Student: The target is an exonuclease from Bacillota, possibly just one domain. Its site is mostly helical, bordered by loops and strands.

Target: MVEHRFLAIDFEIANRNMASACSVGIVVFEDGVLVEQFYHLIKPHPTLRRFDEDFIDIHHITPDDVADACEFDALWPSLKPYFEDTYCVAHNAAFDAKVLVSLMNLYDLEDRAFYFVDTVKLSRKVFRFLPNHKLNTVAQALQLNLDHHHALSDSIAAASIVNQLMVLASEFEVKSLCETLGVGIERYVTWE

Starting minibinder: MVDFKPFDFSKESNEESIKKVKEALGMTEEEFDKFQEALKSGDYDAADKVLGRAIHRRAEELLQ

A model of the two together, with the target as the first chain:
């Protein structure tokens, strides 16, 4: 693992199936600097192309928006290098980790593990005064501007939470930050 | 898009980054030191009280 590097990721999904991703946002931080960012619409798998209106109301991605996008299996070769030896960060990490693993399994892409840090759990340790730990609530407390429910914007916000906590705790590696805050790094594996 | 400036963690940037976070959140040196001491001892309730006061004070300032 590259200890001064982390990747923040956010998915939006079309329906309740965890493999129904319709967008992905990724940012990579190295030594506190945003070094990579990636945003792409995703055309869901043919069996998962129903878009629920409740989800459209949240993220504003429609079937027409993704009509010419590639599916996740075509996108994965472009994403794979970002995940090599890298901790993943997400707000409510179990959700994005399950989306990712479900996509990997759906397309039979590869057997591997992903290591996630949940910024909700970090926030619950340090920001106990907040009424809730939703991304926009935490971002507002840290004076971060964000475009709610956009995968890239939400990824930047999650990465910024980690970045600010690293400075506040004077713990500049993901592992040492998690140790100091008493938050576990969660392992998710494909096909298991 | 999110209006965001990441902190550079280089040797000199660590001290500069700490200064910028304190300024953004309106934390005094004493508050920051108390926050750090609470974290090191695992007293997350104490850390929360220090940080929460600073954030609420700053939020009220920005509304004016």
């Amino acid at each position: 693992m590259v200890e001064h590097r982390f990747l923040a990721i956010d998915f939006e999904i079309a329906n309740r199936n965890m493999a129904s991703a319709c967008s992905v946002g990724i940012v990579v931080f190295e030594d506190g600097v945003l070094v990579e960012q990636f945003y792409h619409l995703i055309k869901p798998h043919p069996t998962l192309r129903r878009f629920d209106e409740d989800f459209i109301d949240i993220h504003h991605i429609t079937p027409d928006d993704v009509a010419d996008a590639c599916e996740f299996d075509a996108l994965w070769p472009s994403l794979k290098p970002y995940f090599e030896d890298t901790y993943c960060v997400a707000h409510n990490a179990a959700f994005d980790a399950k989306v990712l693993v479900s996509l990997m399994n759906l397309y039979d892409l590869e057997d591997r593990a992903f290591y996630f840090v949940d910024t909700v759990k970090l926030s619950r340790k340090v920001f106990r005064f907040l009424p809730n730990h939703k991304l926009n609530t935490v971002a507002q407390a840290l004076q971060l501007n964000l475009d709610h429910h956009h995968a890239l914007s939400d990824s930047i916000a999650a990465a910024s939470i980690v970045n600010q906590l690293m400075v506040l705790a004077s713990e500049f590696e993901v592992k040492s930050l998690c140790e100091t805050l008493g938050v576990g790094i969660e392992r998710y594996v494909t096909w298991e | 898009m999110v209006d965001f400036k990441p902190f550079d963690f280089s040797k000199e940037s660590n001290e500069e980054s700490i200064k910028k976070v304190k300024e953004a959140l309106g934390m005094t040196e004493e508050e920051f030191d108390k926050f750090q001491e609470a974290l090191k001892s695992g007293d997350y309730d104490a850390a929360d009280k220090v940080l929460g006061r600073a954030i609420h004070r700053r939020a009220e300032e920005l509304l004016q």

How do they meet?

Tutor: The binder's opening loop lays phenylalanines against the target, while its three helices cover target residues around Val167, Leu168 and Phe129. All structures and binding changes here are computed, with no confirmation by measurement. Each mutant is compared with the parent sequence, the best design so far.

Student: Does predicted binding survive methionine in place of Phe7 and arginine in place of Gln36 intact?

Tutor: No, it weakens. Phe7 rests against target Gln164 and Val167, while Gln36 hydrogen-bonds to target Ser170 and the Leu168 backbone. The mutant cannot be placed reliably, and neither substitution can be blamed alone.

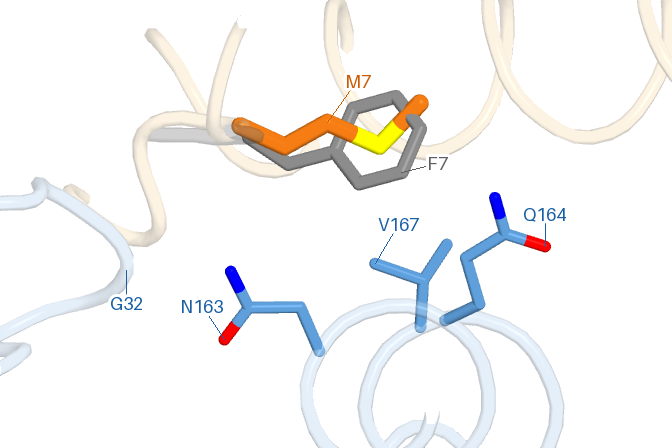
Methionine in place of Phe7 near target Gly32, Gln164 and Val167, with the old side chain gray, the new orange and target residues blue. Throughout, dashed lines are the polar contacts of just the one model drawn; the text follows the consensus of the predictions, so the two can differ.

Student: Say what leucine in place of Phe35 and tyrosine in place of Leu39 do to the interaction.

Tutor: Nothing notable; it is predicted to hold. The smaller Leu35 loses target Val126 but keeps Leu168. Tyr39 retains target Ala169 and Leu181 and adds Leu168, so gains may offset losses.

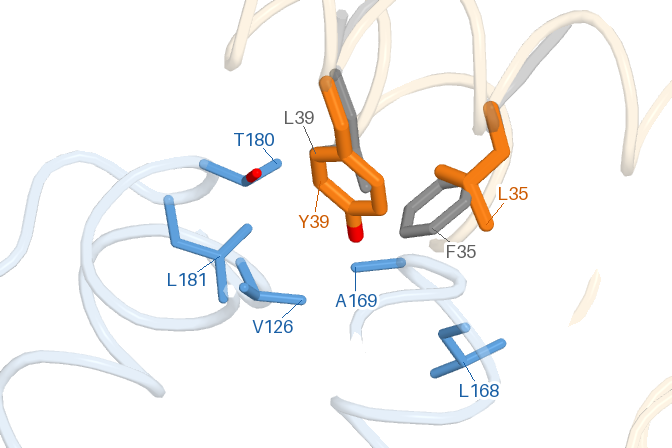
Leucine in place of Phe35 and tyrosine in place of Leu39, near target Val126, Leu168 and Leu181.

Student: With valine in place of both Ser17 and Tyr44, does the binder attach better?

Tutor: No, it is predicted to attach less well. Ser17 touches target Val167, and Tyr44 lies against target Lys125 and Leu181, hydrogen-bonding to the Thr180 backbone. Valine lacks that reach and hydroxyl, but with two substitutions and no dependable pose, the cause is uncertain.

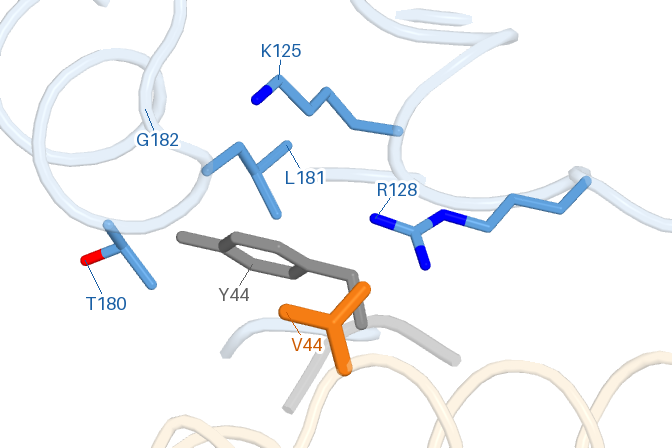
Valine in place of Tyr44, near target Lys125, Thr180 and Leu181.

Student: Does binding survive leucine in place of Val2?

Tutor: Yes, intact, by prediction. Valine grazes target Asn145 and Asp147, whereas leucine settles against Ser153 and Ile156, without evident benefit.

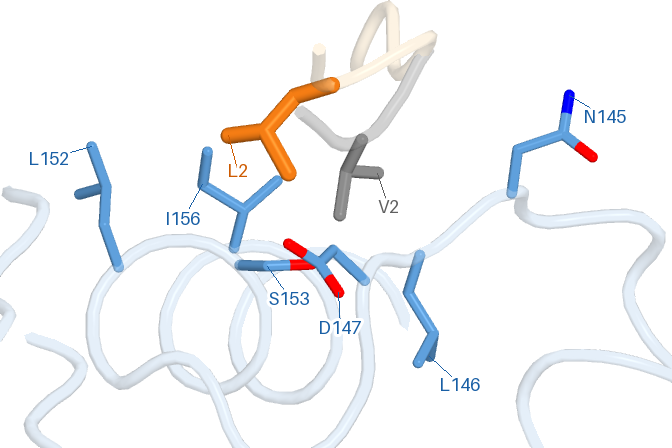
Leucine in place of Val2, near target Asp147, Ser153 and Ile156.

Student: Say what tryptophan in place of Gln36 and proline in place of Tyr44 do.

Tutor: They loosen the predicted interaction, leaving the binder's placement uncertain. Both original side chains hydrogen-bond to the target, and proline might also disturb the binder's third helix. Either substitution could be responsible.

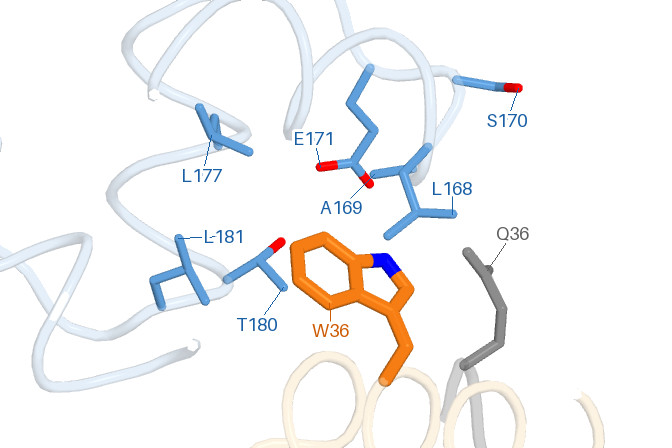
Tryptophan in place of Gln36, near target Leu168, Ala169 and Ser170.

Student: With methionine in place of the binder's Phe32, is attachment better?

Tutor: No, it is modelled about as before. Both side chains lean on target Leu168, suggesting that a long hydrophobic chain can stand in for the ring. The starting design remains the parent sequence.

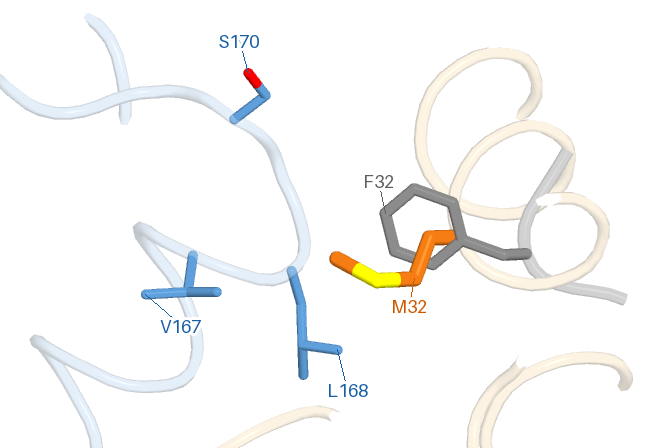
Methionine in place of binder Phe32, near target Val167 and Leu168.

Student: Does binding survive serine in place of Asp48?

Tutor: Yes, and predicted binding improves greatly. Aspartate hydrogen-bonds to the backbone of target Arg128 and Phe129. Serine bonds to the Val126 backbone instead, still touching Arg128. A small neutral hydroxyl probably suits this stretch because it can donate a hydrogen bond and sheds water more easily than a carboxylate. This mutant becomes the parent sequence.

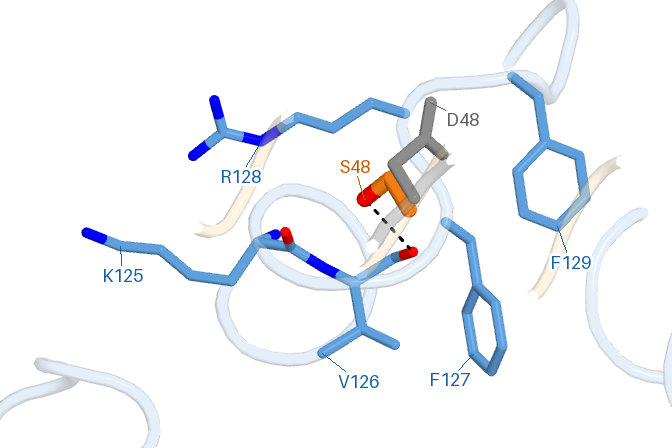
Serine in place of Asp48, near target Val126, Arg128 and Phe129.

Student: Say what isoleucine in place of Val21 and phenylalanine in place of Tyr44 do.

Tutor: Nothing notable; the computed interaction holds. Ile21 adds target Gln164 to its contacts with Val167 and Leu168. Phe44 gives up the hydrogen bonds to the target backbone but stays against Lys125 and Leu181. The ring may matter more than the hydroxyl, unless Ile21 masks a loss.

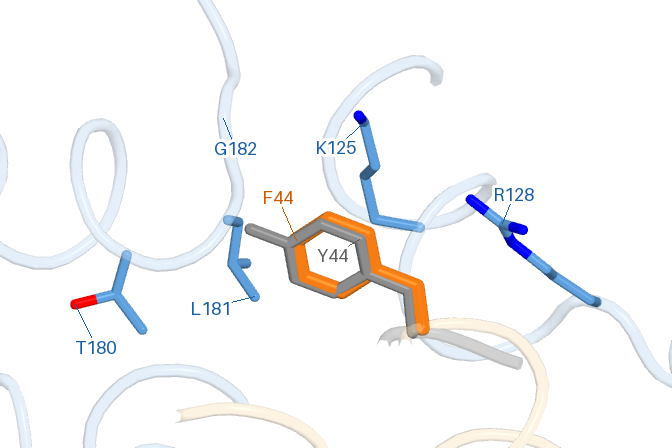
Phenylalanine in place of Tyr44, near target Lys125, Thr180 and Leu181.

Student: With glutamate in place of Leu51, does the binder attach better?

Tutor: No, it is predicted to attach far less well. Leucine sits among target Phe127, Phe129 and Leu168. No trustworthy pose emerges for the mutant, but burying a charge in that hydrophobic patch is the likely cost.

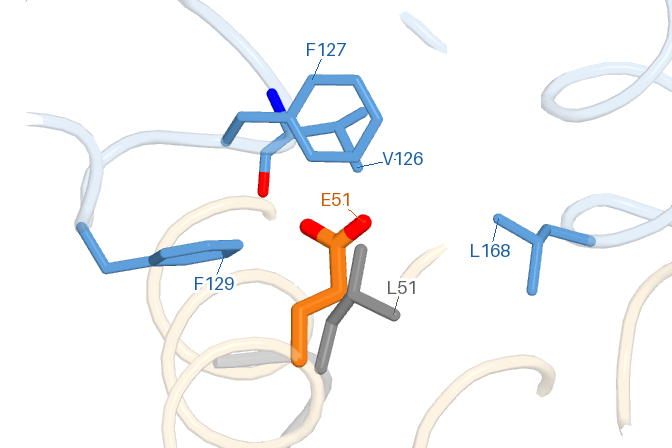
Glutamate in place of Leu51, overlaid on the parent's pose near target Phe127, Phe129 and Leu168.

Student: Does binding survive tyrosine in place of Leu39 and alanine in place of Arg58 intact?

Tutor: No, it weakens sharply in the prediction. Tyr39 keeps target Ala169 and Leu181 and adds Glu171 and Thr180, while position 58 only brushes target Gln143 either way. Binder Asn14 and Tyr44 lose target Phe172 and Lys125, respectively. These contacts hardly explain so large a drop, and Tyr39 is tolerated earlier beside Leu35, so blame stays unassigned.

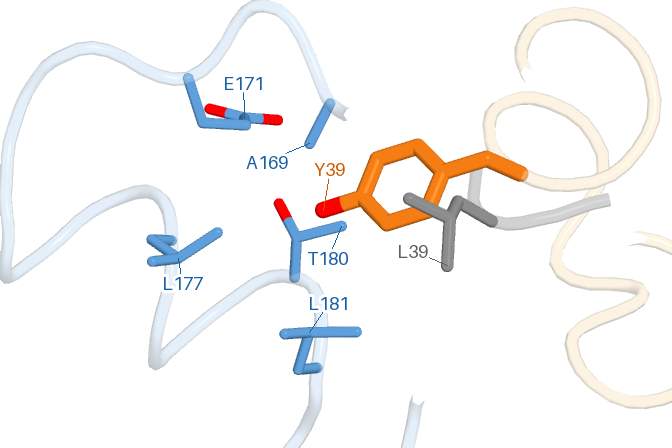
Tyrosine in place of Leu39, near target Ala169, Glu171 and Leu181.

Student: Say what methionine in place of Ile55 does.

Tutor: Little; the interaction is expected to hold. Methionine keeps target Phe129 and reaches Ala141, while binder Leu25 slips off target Leu142 and Leu168, perhaps an even trade.

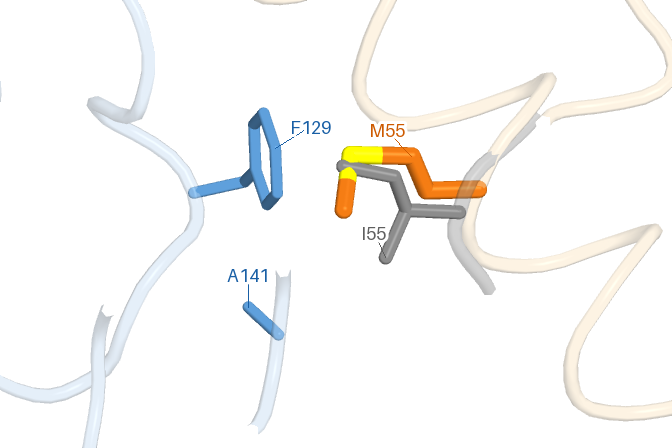
Methionine in place of Ile55, near target Phe129 and Ala141.

Student: With serine in place of Phe7 and tryptophan in place of Met27, is attachment better?

Tutor: No, it is predicted to be about as before, though the binder shifts. Ser7 loses target Gln164 and finds no lasting partner. Trp27 presses on target Leu168, which methionine only skims, possibly compensating.

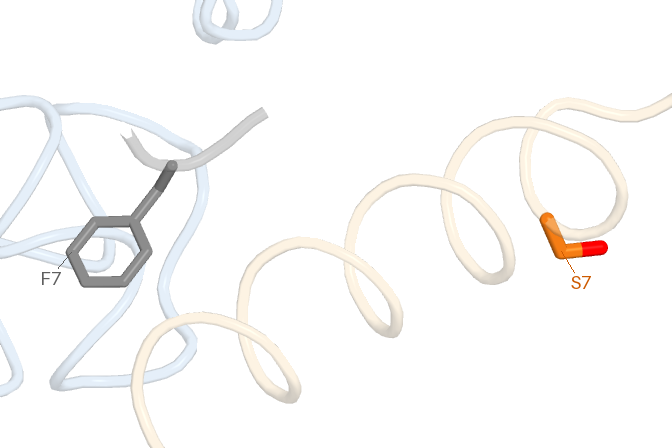
Serine in place of Phe7, with the old binder overlaid on the new pose and no target residue near enough to draw.

Student: Does binding survive valine in place of both Phe32 and Leu62 intact?

Tutor: No, predicted binding weakens. Binder position 32 loses target Leu168, and position 62 loses a faint touch on target Gln143. Since methionine is tolerated at 32, valine may be too short, though its effect is not isolated.

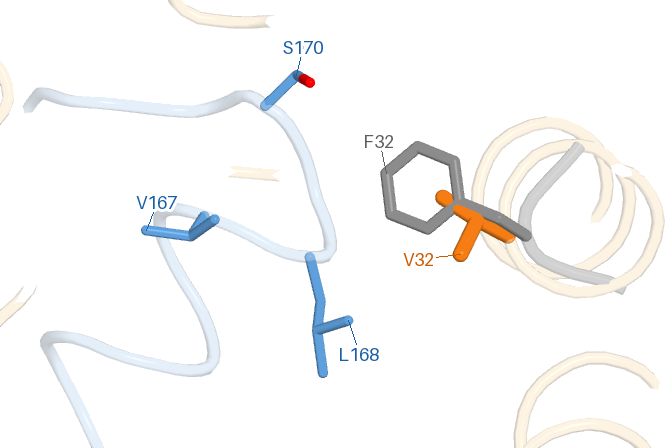
Valine in place of binder Phe32, near target Val167 and Leu168.

Student: Say what glutamate in place of Gln36 and phenylalanine in place of Leu62 do.

Tutor: They greatly loosen the modelled interaction, and no reliable pose remains. Glutamine's amide can donate a hydrogen bond to the target's Leu168 backbone, which charged glutamate cannot. That is a plausible cause, but the added bulk at 62, beside target Gln143 in the parent, may contribute.

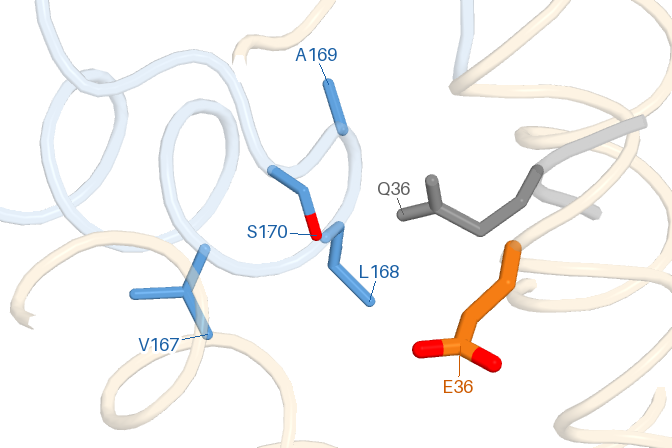
Glutamate in place of Gln36, overlaid on the parent's pose near target Leu168 and Ser170.

Student: With isoleucine in place of Phe7 and glutamate in place of Ala24, does the binder attach better?

Tutor: No, about as before, by prediction. Position 7 swaps target Gln164 for Val167. Position 24 keeps its hydrogen bond to target Gln143, made through the binder's backbone, and glutamate adds no contact.

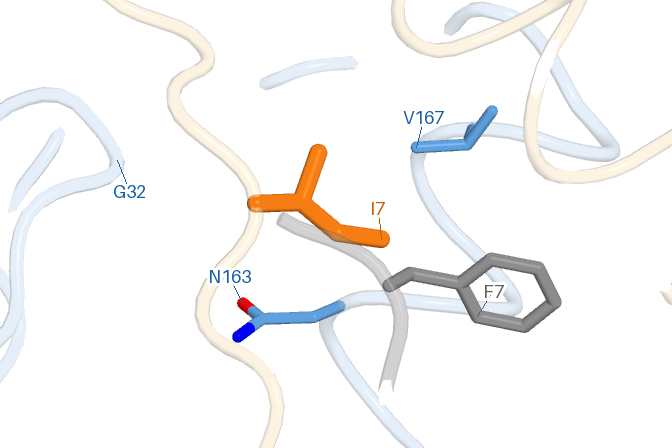
Isoleucine in place of Phe7 near target Gly32, Asn163 and Val167, with the old binder overlaid on the new pose.

Student: Does binding survive leucine in place of Phe7?

Tutor: Yes, it is predicted to stay intact. Leucine leaves target Gln164 and merely grazes target Asp31, so the ring seems dispensable here. The parent sequence still carries only the Ser48 substitution.

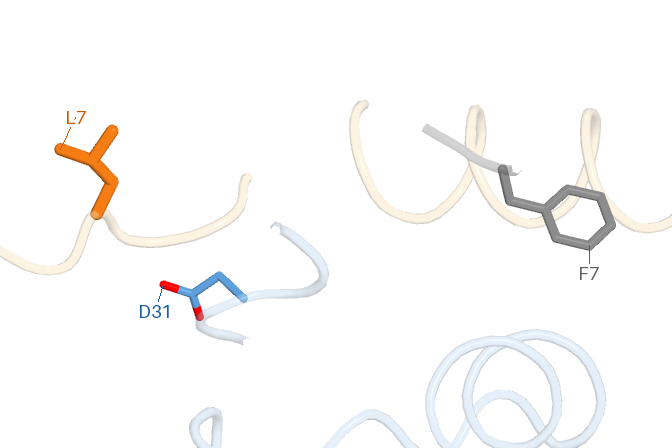
Leucine in place of Phe7 near target Asp31, with the old binder overlaid on the new pose.

Student: Say what proline in place of Lys11 and histidine in place of Ala24 do.

Tutor: They tighten the predicted interaction, and both are kept. Lysine scarcely reaches target Val33, whereas proline rests on target Asp31 and Val33 and may stiffen the binder's loop. Alanine offers only a backbone bond to target Gln143, while histidine hydrogen-bonds to Gln164 and the backbone of Leu142 and Gln143. Either substitution, or both, could supply the gain.

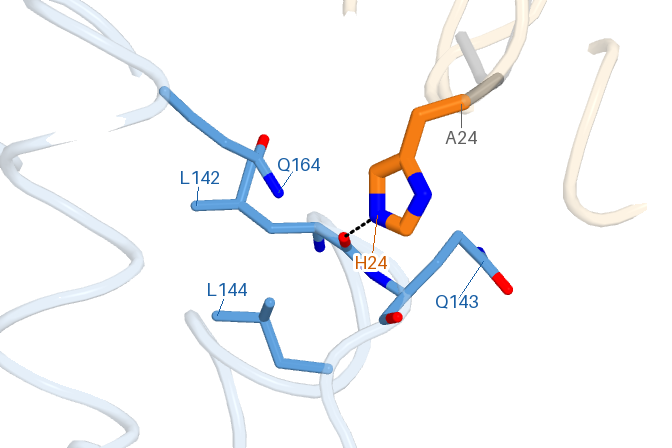
Histidine in place of Ala24, near target Leu142, Gln143 and Gln164.

Student: Which design is best overall?

Tutor: The one with Pro11, His24 and Ser48, predicted to bind far better than the start: MVDFKPFDFSPESNEESIKKVKEHLGMTEEEFDKFQEALKSGDYDAASKVLGRAIHRRAEELLQ

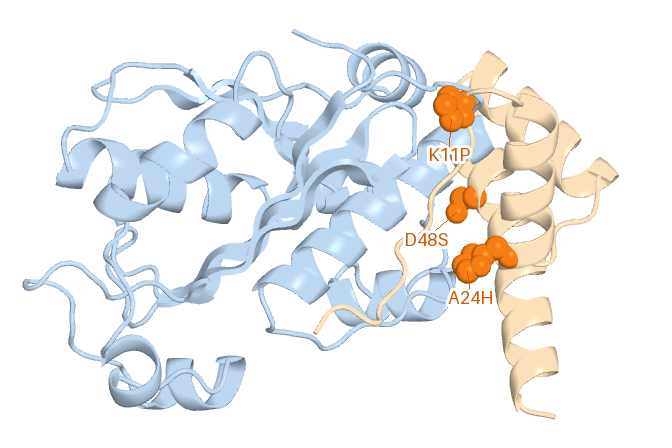
The final complex, with the target pale blue, the binder pale orange and side chains that differ from the start as orange spheres.

Student: What does this target want from a binder?

Tutor: The predictions favor hydrophobic cover edged with neutral hydrogen-bonding groups. Binder Phe9, Val21, Phe32, Phe35 and Leu39 cover the target from Val167 to Ala169, and binder Leu51 meets target Phe127 and Phe129. At the edges, serine at binder position 48 gives the clearest gain. The predictions also favor His24 together with Pro11 and, on evidence from paired substitutions, glutamine at 36 and an aromatic ring at 44. Positions 2, 7 and 55 tolerate the alternatives tried.

They argue against negative charge at 48 or 51 and, less certainly, against replacing Gln36, shortening 32 to valine, or combining Tyr39 with Ala58. Added contacts alone do not ensure better predicted binding.